User: The target is an ABM domain-containing protein from Aspergillaceae.

Target sequence: MGESQEQLQCAIVYPRAGKADRLKEIMNGIIASMQENEPNALQYQVFFGSRPGGEPIMIVLEKYKNQEALHQHRQNPKLAELRRVATEESLFAHSPEIIPLSMLGQVQRP

Starting minibinder: QELSEEEMKELFQLVEKFSQIFREKGSEELYSAFSEALKNPDFAAKKKEFLRLLYFEDEEVYEAIRSR

Predicted complex (target, then binder):
Amino acid sequence: MGESQEQLQCAIVYPRAGKADRLKEIMNGIIASMQENEPNALQYQVFFGSRPGGEPIMIVLEKYKNQEALHQHRQNPKLAELRRVATEESLFAHSPEIIPLSMLGQVQRP
Amino acid sequence: QELSEEEMKELFQLVEKFSQIFREKGSEELYSAFSEALKNPDFAAKKKEFLRLLYFEDEEVYEAIRSR
Repeated sequence: MGESQEQLQCAIVYPRAGKADRLKEIMNGIIASMQENEPNALQYQVFFGSRPGGEPIMIVLEKYKNQEALHQHRQNPKLAELRRVATEESLFAHSPEIIPLSMLGQVQRP
Repeated sequence: QELSEEEMKELFQLVEKFSQIFREKGSEELYSAFSEALKNPDFAAKKKEFLRLLYFEDEEVYEAIRSR
């Protein structure tokens, strides 16, 4: 039942000051890998911004065809690389938050 | 408040420790170790950050704790 339903989630990542450009490099690698290897990842939108105090923030909005596609995404070697580099290079100022989402609704125009 | 590089390294080390307990000894020993760690006020104060990092690093281990 749940395996047939689209999976939406948001990742909120808190880059340490001075690490946002390094994180962009890693995320570009993830995006390229997903384009080639994850046809059932339907959307993967990566945004960089700044909080009111100037702290960097990265937000990822994600949509997967079903639970299996999400599970396969979590097995992507490029995500394992991100986890390793985040430790080795002190990329994060806080633990990332990964938040499953249910859509309330949307406005979408042609 | 931002965590220091040392505090984040400690959280990563804790996540690795608990993930290894789960892999070697299973969910009962994992939960027992987590419950014992919560008796330390310093760990208890970082519980939220630890669980978020655990979910990021190893979702299966997080779910094993959460199911209890």

Model: All structures here are computed, so every effect on binding is a prediction rather than a measurement.

User: What happens with E49D, L53S and E57D in the binder's third helix?

Model: The modelled interaction gets much weaker, so the starting design stays as the template. Binder E49 hydrogen-bonds to the target's H94 and S95, while the shorter D49 holds no steady contact. The binder adopts a different pose, with S53 reaching target R74 and I98, and D57 leaving R83 for Q67. Aspartate may be too short to anchor position 49, though the swaps can't be separated.

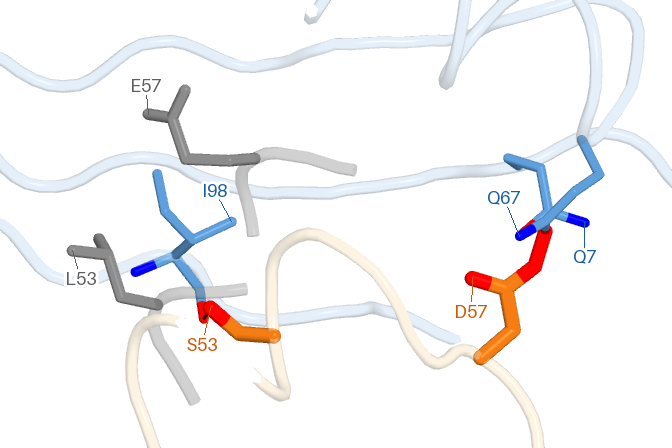
L53S and E57D near target Q7, Q67 and I98, with the old binder overlaid on the new pose, old side chains gray, new ones orange and target residues blue. Here and below, any dashes link polar atoms that lie close in one sampled model; the text counts only contacts that most of the models share.

User: How about L3F with F12M?

Model: That pair is computed to be strongly unfavorable. In the template, the backbone of loop residue L3 hydrogen-bonds to target R16 and A93, and F12, in the first helix, rests against target A86 and T87. The variant has no reliable pose, so its contacts can't be interpreted.

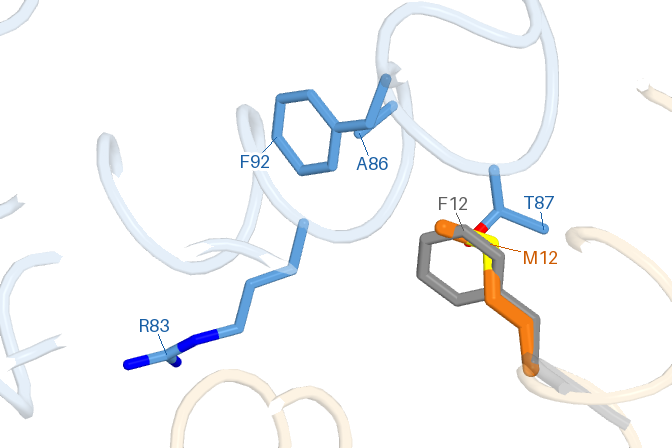
F12M with target R83, A86, T87 and F92.

User: And E2P with Y55Q?

Model: The modelled interaction gets stronger, and this becomes the template. Near the binder's N-terminus, P2 only grazes target A93, which E2 packed against. In the third helix, Q55 keeps the tyrosine's packing on target I98 and adds a hydrogen bond to its backbone. That bond may help, as may proline's stiffening of the loop.

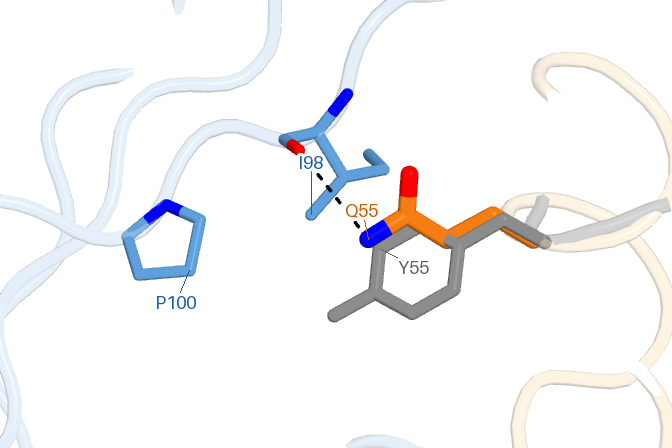
Y55Q with target I98 and P100.

User: What do E5D and E57Y do?

Model: Together they are computed to be very unfavorable. In the first helix, D5 hydrogen-bonds to target S90 but gives up E5's packing there and on R16. Y57 adds hydrogen bonds to target R83 and T87, yet binder M8 and F12 both lose target F92. The new polar contacts apparently don't make up for the lost packing.

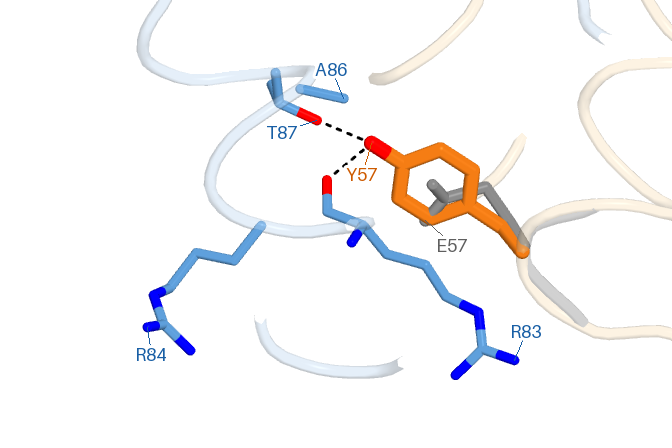
E57Y with target R83, R84, A86 and T87.

User: Suppose the swaps are E5P, M8Q and E59Q.

Model: The modelled interaction weakens. P5 still packs on target R16 and S90, but Q8 only brushes F92 and H94, where methionine sat snugly, and binder F12 also loses F92. In the fourth helix, neutral Q59 stays against target R74 without the salt bridge. A polar amide is plausibly a poor substitute for methionine beside aromatic rings.

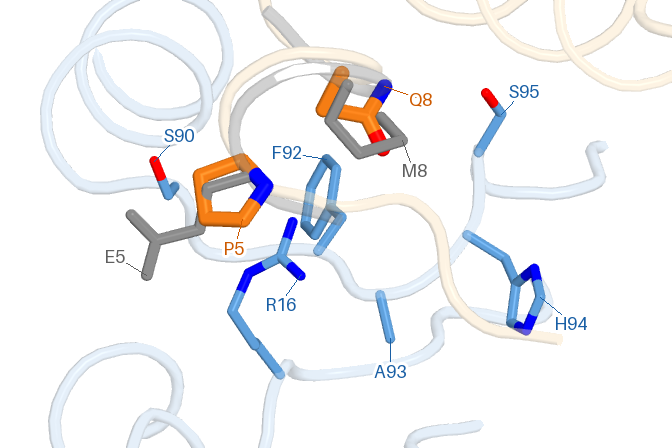
M8Q and E5P with target R16, S90 and F92 through S95.

User: What about Q1I and F12M?

Model: These are computed to be unfavorable. I1 loses the backbone hydrogen bond that Q1 makes with target H94. F12 covers target A86, T87 and F92 in this template, whereas M12 just skims T87, and binder M8 slips off F92. A flexible chain may fill this patch less well than a broad ring.

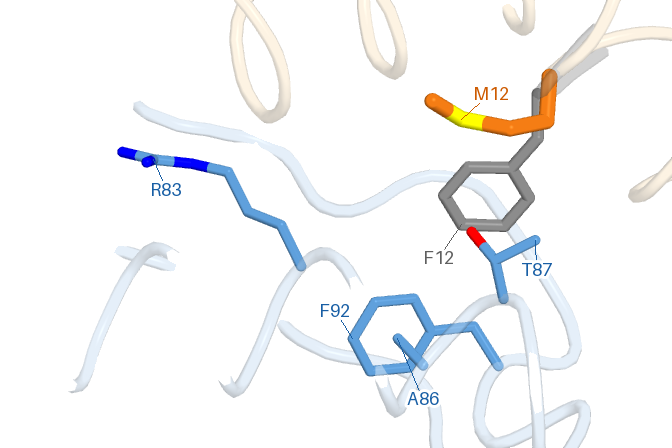
F12M with target R83, A86, T87 and F92.

User: How do F12T and E49H fare?

Model: The modelled interaction becomes far weaker. The small T12 reaches only target T87, and binder M8 again loses F92. H49 keeps a hydrogen bond to target S95 but lacks glutamate's wider network with H94 and the S95 backbone. Both sites are thinned at once, so either could be responsible.

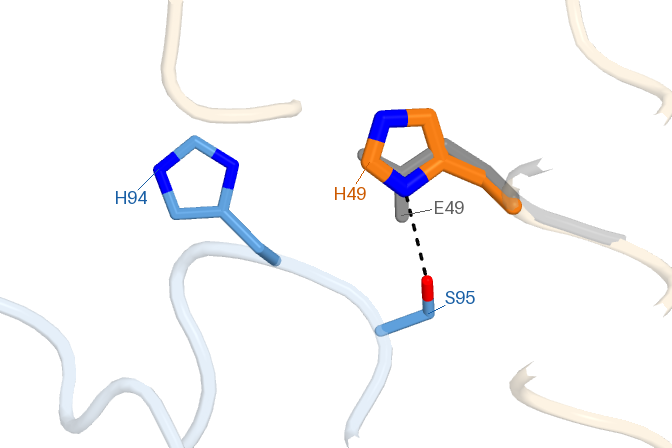
E49H with target H94 and S95.

User: What comes of R52H with E57M?

Model: This variant is computed to be favorable and is the new template. Both swaps lie in the third helix. H52 packs on target E97 without arginine's salt bridge, and M57 packs on target R83 as glutamate did. Methionine may suit the hydrocarbon stretch of that arginine, but the contacts don't clearly explain the gain.

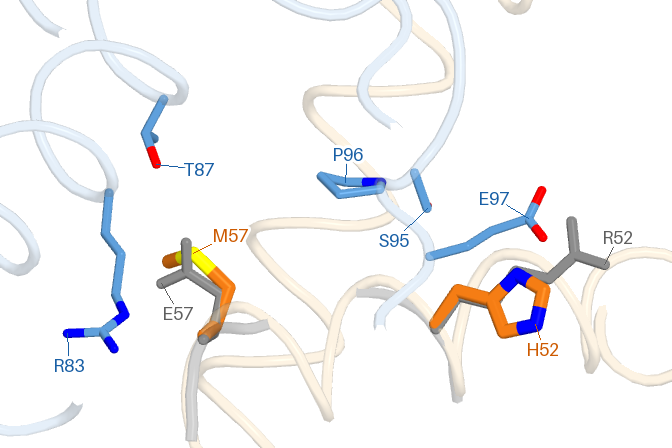
R52H and E57M with target R83, T87, S95, P96 and E97.

User: And F12E, E49P and L53I together?

Model: They make the modelled interaction much weaker. E12 keeps target T87 but loses A86, placing a charge where a nonpolar ring was. P49 has no polar side chain, forfeits the hydrogen bonds to target H94 and S95, and may distort its helix. I53 packs closer to S95 than leucine did, which seems little compensation.

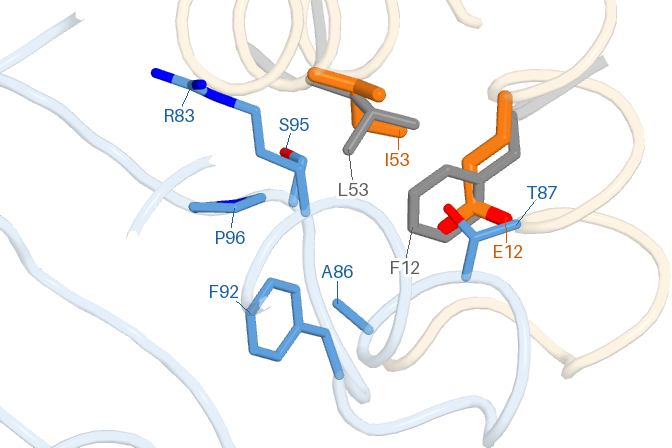
F12E and L53I with target R83, A86, T87, F92, S95 and P96.

User: What is the effect of M8V and H52K?

Model: The pair is computed to be unfavorable. K52 restores a salt bridge to target E97 and packs on S95. However, the short V8 falls away from target H94 and hardly reaches F92, and binder E49 loses its hydrogen bond to H94. Reach at position 8 may matter more than charge pairing at 52.

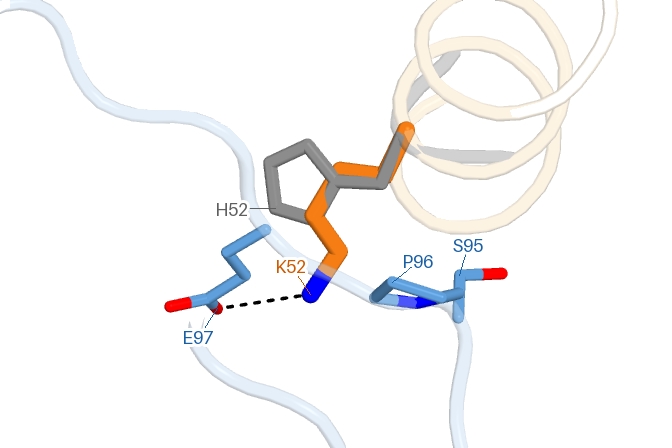
H52K with target S95, P96 and E97.

User: What if M8Y is paired with Q55I?

Model: The modelled interaction weakens sharply. Y8 hydrogen-bonds to target H94 and S95 but gives up methionine's packing on F92. I55 packs on target I98 and, with no polar group in its side chain, loses the bond to that residue's backbone. Abandoning F92 could be the cost, though neither swap is isolated.

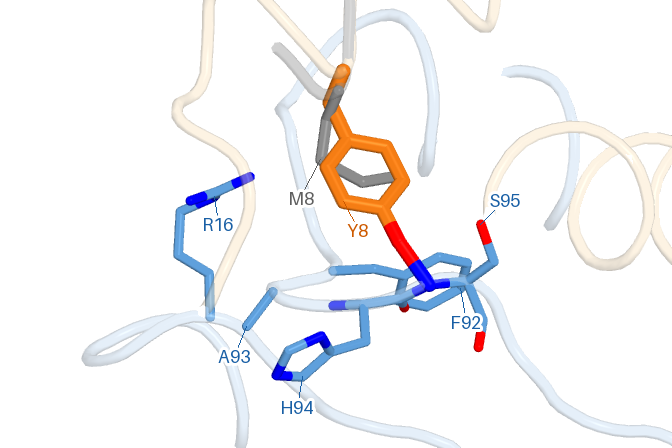
M8Y with target R16 and F92 through S95.

User: How about H52Y and L53Y?

Model: The two tyrosines are computed to be unfavorable. Y52 packs on target E97 much as histidine does. Y53 makes more contact than leucine, lying against target S95 and P96 and hydrogen-bonding to T87, but binder F12 loses target A86. The added bulk may nudge F12 out of place.

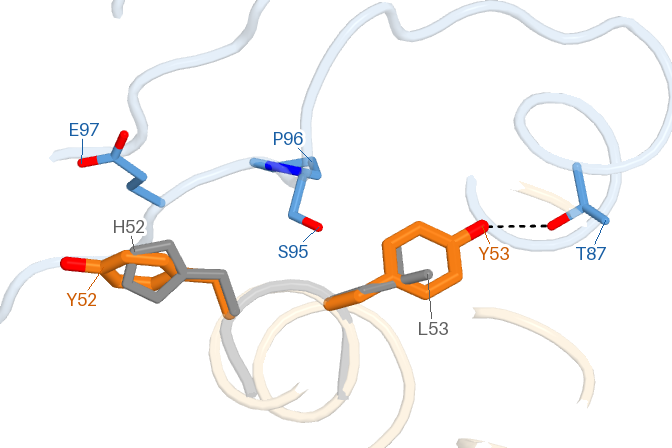
H52Y and L53Y with target T87, S95, P96 and E97.

User: What happens with M8I, L11F and F56Y?

Model: The modelled interaction ends up far weaker. I8 keeps target F92 but loses H94, and F11, in the first helix, lacks even leucine's faint touch on S95. Binder F56, in the third helix, nestles among target L82, R83, F92 and P96. Y56 gains I98 but loses L82 and the backbone hydrogen bond to R83, suggesting that a hydroxyl fits this largely nonpolar site poorly.

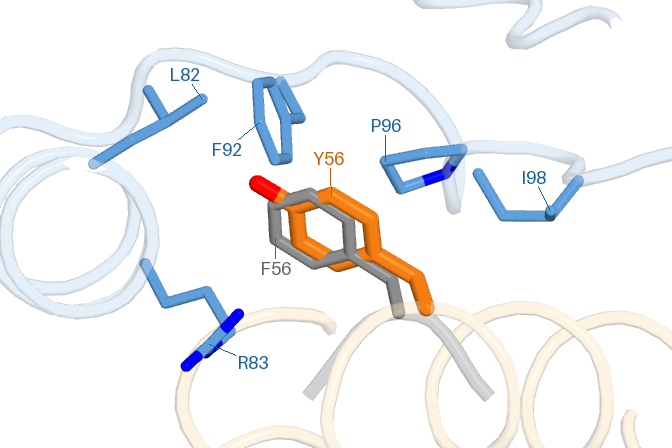
F56Y with target L82, R83, F92, P96 and I98.

User: And F12Y with E49I?

Model: That combination is computed to be highly unfavorable. No dependable pose emerges, so any explanation is tentative. Isoleucine can't reproduce glutamate's side-chain hydrogen bonds to target H94 and S95, and tyrosine brings a hydroxyl to the ring that packed on A86 and T87.

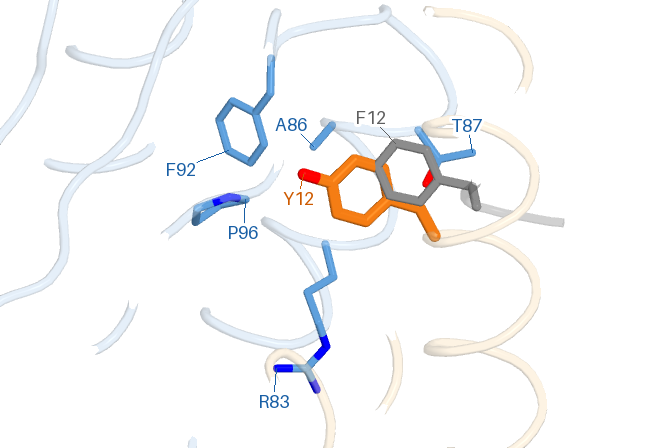
F12Y with target R83, A86, T87, F92 and P96.

User: What do F12A and E49Q give?

Model: A weaker modelled interaction. Q49 preserves glutamate's hydrogen bonds to target H94 and S95, as its similar length and shape allow. A12 loses target A86 and scarcely meets T87. The missing ring is the likelier cause, although removing the charge at 49 could contribute.

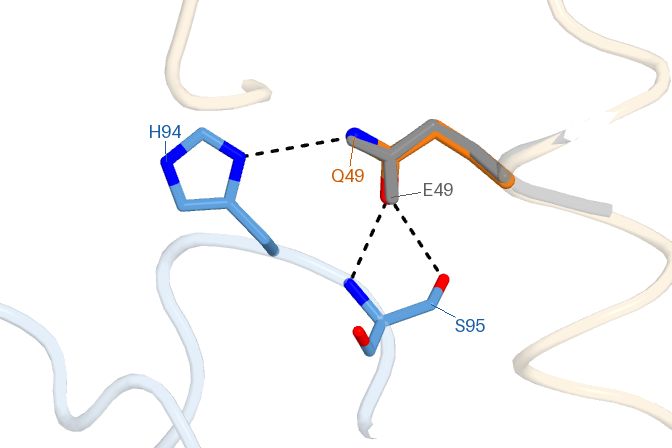
E49Q with target H94 and S95.

User: How does M8E with F12R turn out?

Model: It is computed to be strongly unfavorable. E8 forms a salt bridge with target R16 in place of packing on F92 and H94, and binder E5 loses R16. R12 retains only target T87. Charged side chains seem poor replacements for this hydrophobic pair, even when one finds a partner.

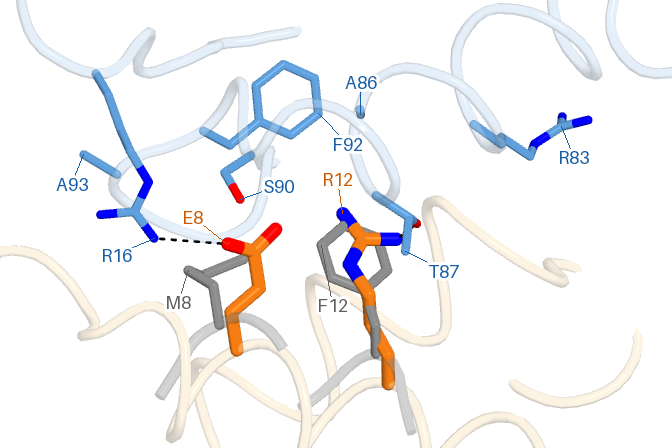
M8E and F12R with target R16, R83, A86, T87, S90, F92 and A93.

User: What about M8F together with F12A and E49Q?

Model: The modelled interaction is weaker than the template's. F8 packs on target F92 but not H94, A12 contacts only T87, and Q49 again keeps the hydrogen bonds to H94 and S95. F12A and E49Q were also unfavorable without M8F, so a ring at position 8 doesn't appear to replace the one at 12.

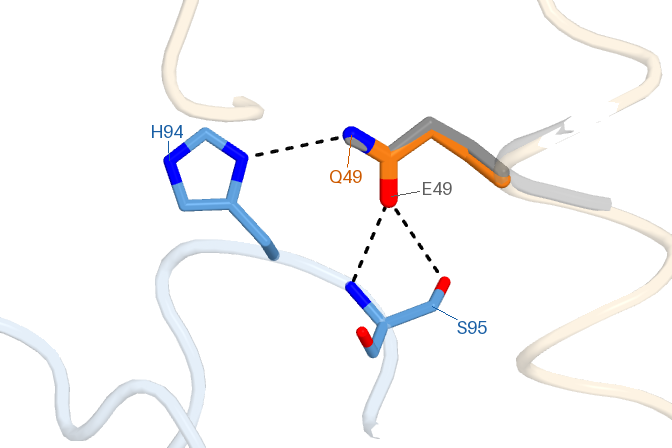
E49Q with target H94 and S95.

User: And H52N, Q55N and E59A?

Model: The modelled interaction grows stronger, and this variant takes over as the template. N52 only grazes target E97, N55 loses the hydrogen bond to I98, and A59 packs on R74 without a salt bridge. Meanwhile, binder L53 settles against target S95, and M57 gains a backbone hydrogen bond to R83. Smaller side chains may let the third helix seat better, and the lost polar contacts look dispensable.

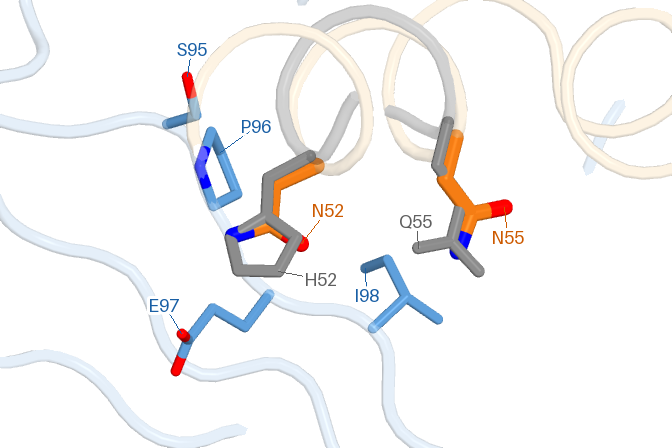
H52N and Q55N with target S95 through I98.

User: What do N52D and L53K do?

Model: They are computed to be unfavorable. D52 puts a negative charge near target E97, which probably repels it, although binder K48 gains a salt bridge there. K53 loses leucine's close packing on target S95. Farther off, binder E5, M8 and F12 lose their packing on target R16, H94 and A86, respectively.

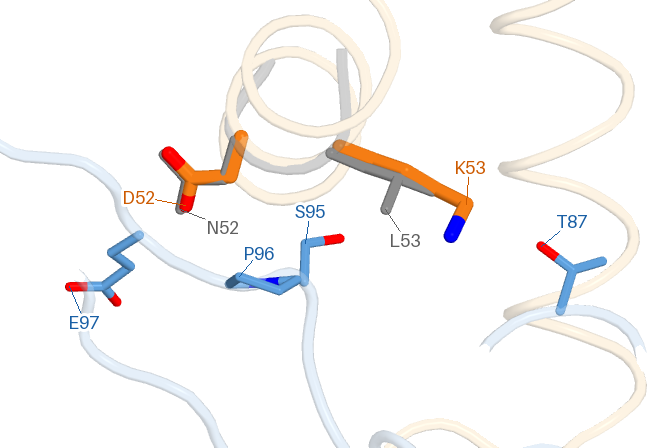
N52D and L53K with target T87, S95, P96 and E97.

User: Which design is best overall, and what does this target want from a binder?

Model: The best is the current template, carrying E2P, R52N, Y55N, E57M and E59A. Its modelled interaction is much stronger than the starting design's, and its interface is predicted with confidence.

Final sequence: QPLSEEEMKELFQLVEKFSQIFREKGSEELYSAFSEALKNPDFAAKKKEFLNLLNFMDAEVYEAIRSR

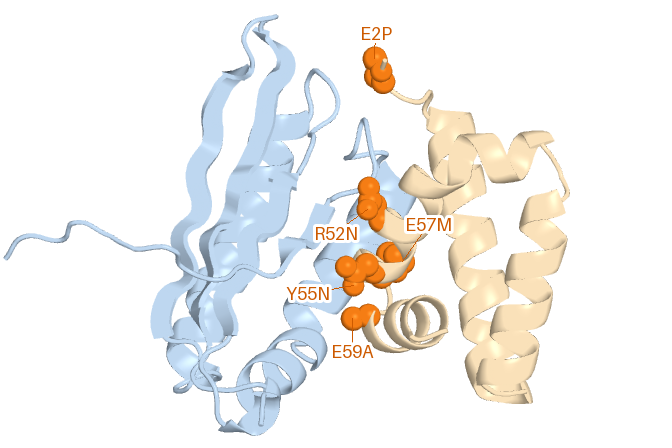
The final complex, with the target pale blue, the binder pale orange and side chains that differ from the start as orange spheres.

The predictions favor a hydrophobic core of binder F12 on target A86 and T87, F56 among L82, R83, F92 and P96, and a long, flexible M8 against H94. Beside it, they favor E49 hydrogen-bonding to target H94 and S95. Glutamine can make the same bonds, but appears only in weaker variants. At the binder's N-terminus, the backbones of Q1 and L3 hold target H94, R16 and A93, while E5 packs on R16 and S90.

Around that core, the predictions favor modest, uncharged side chains: asparagine at binder positions 52 and 55, leucine at 53, methionine at 57 against target R83, and alanine at 59 against R74. Because the swaps come in groups, these individual preferences are inferences.

The models argue against shrinking or charging binder positions 8 and 12, adding a hydroxyl at 12 or 56, shortening 49 or making it nonpolar, placing an acid beside target E97, and giving up core packing for an extra hydrogen bond or salt bridge.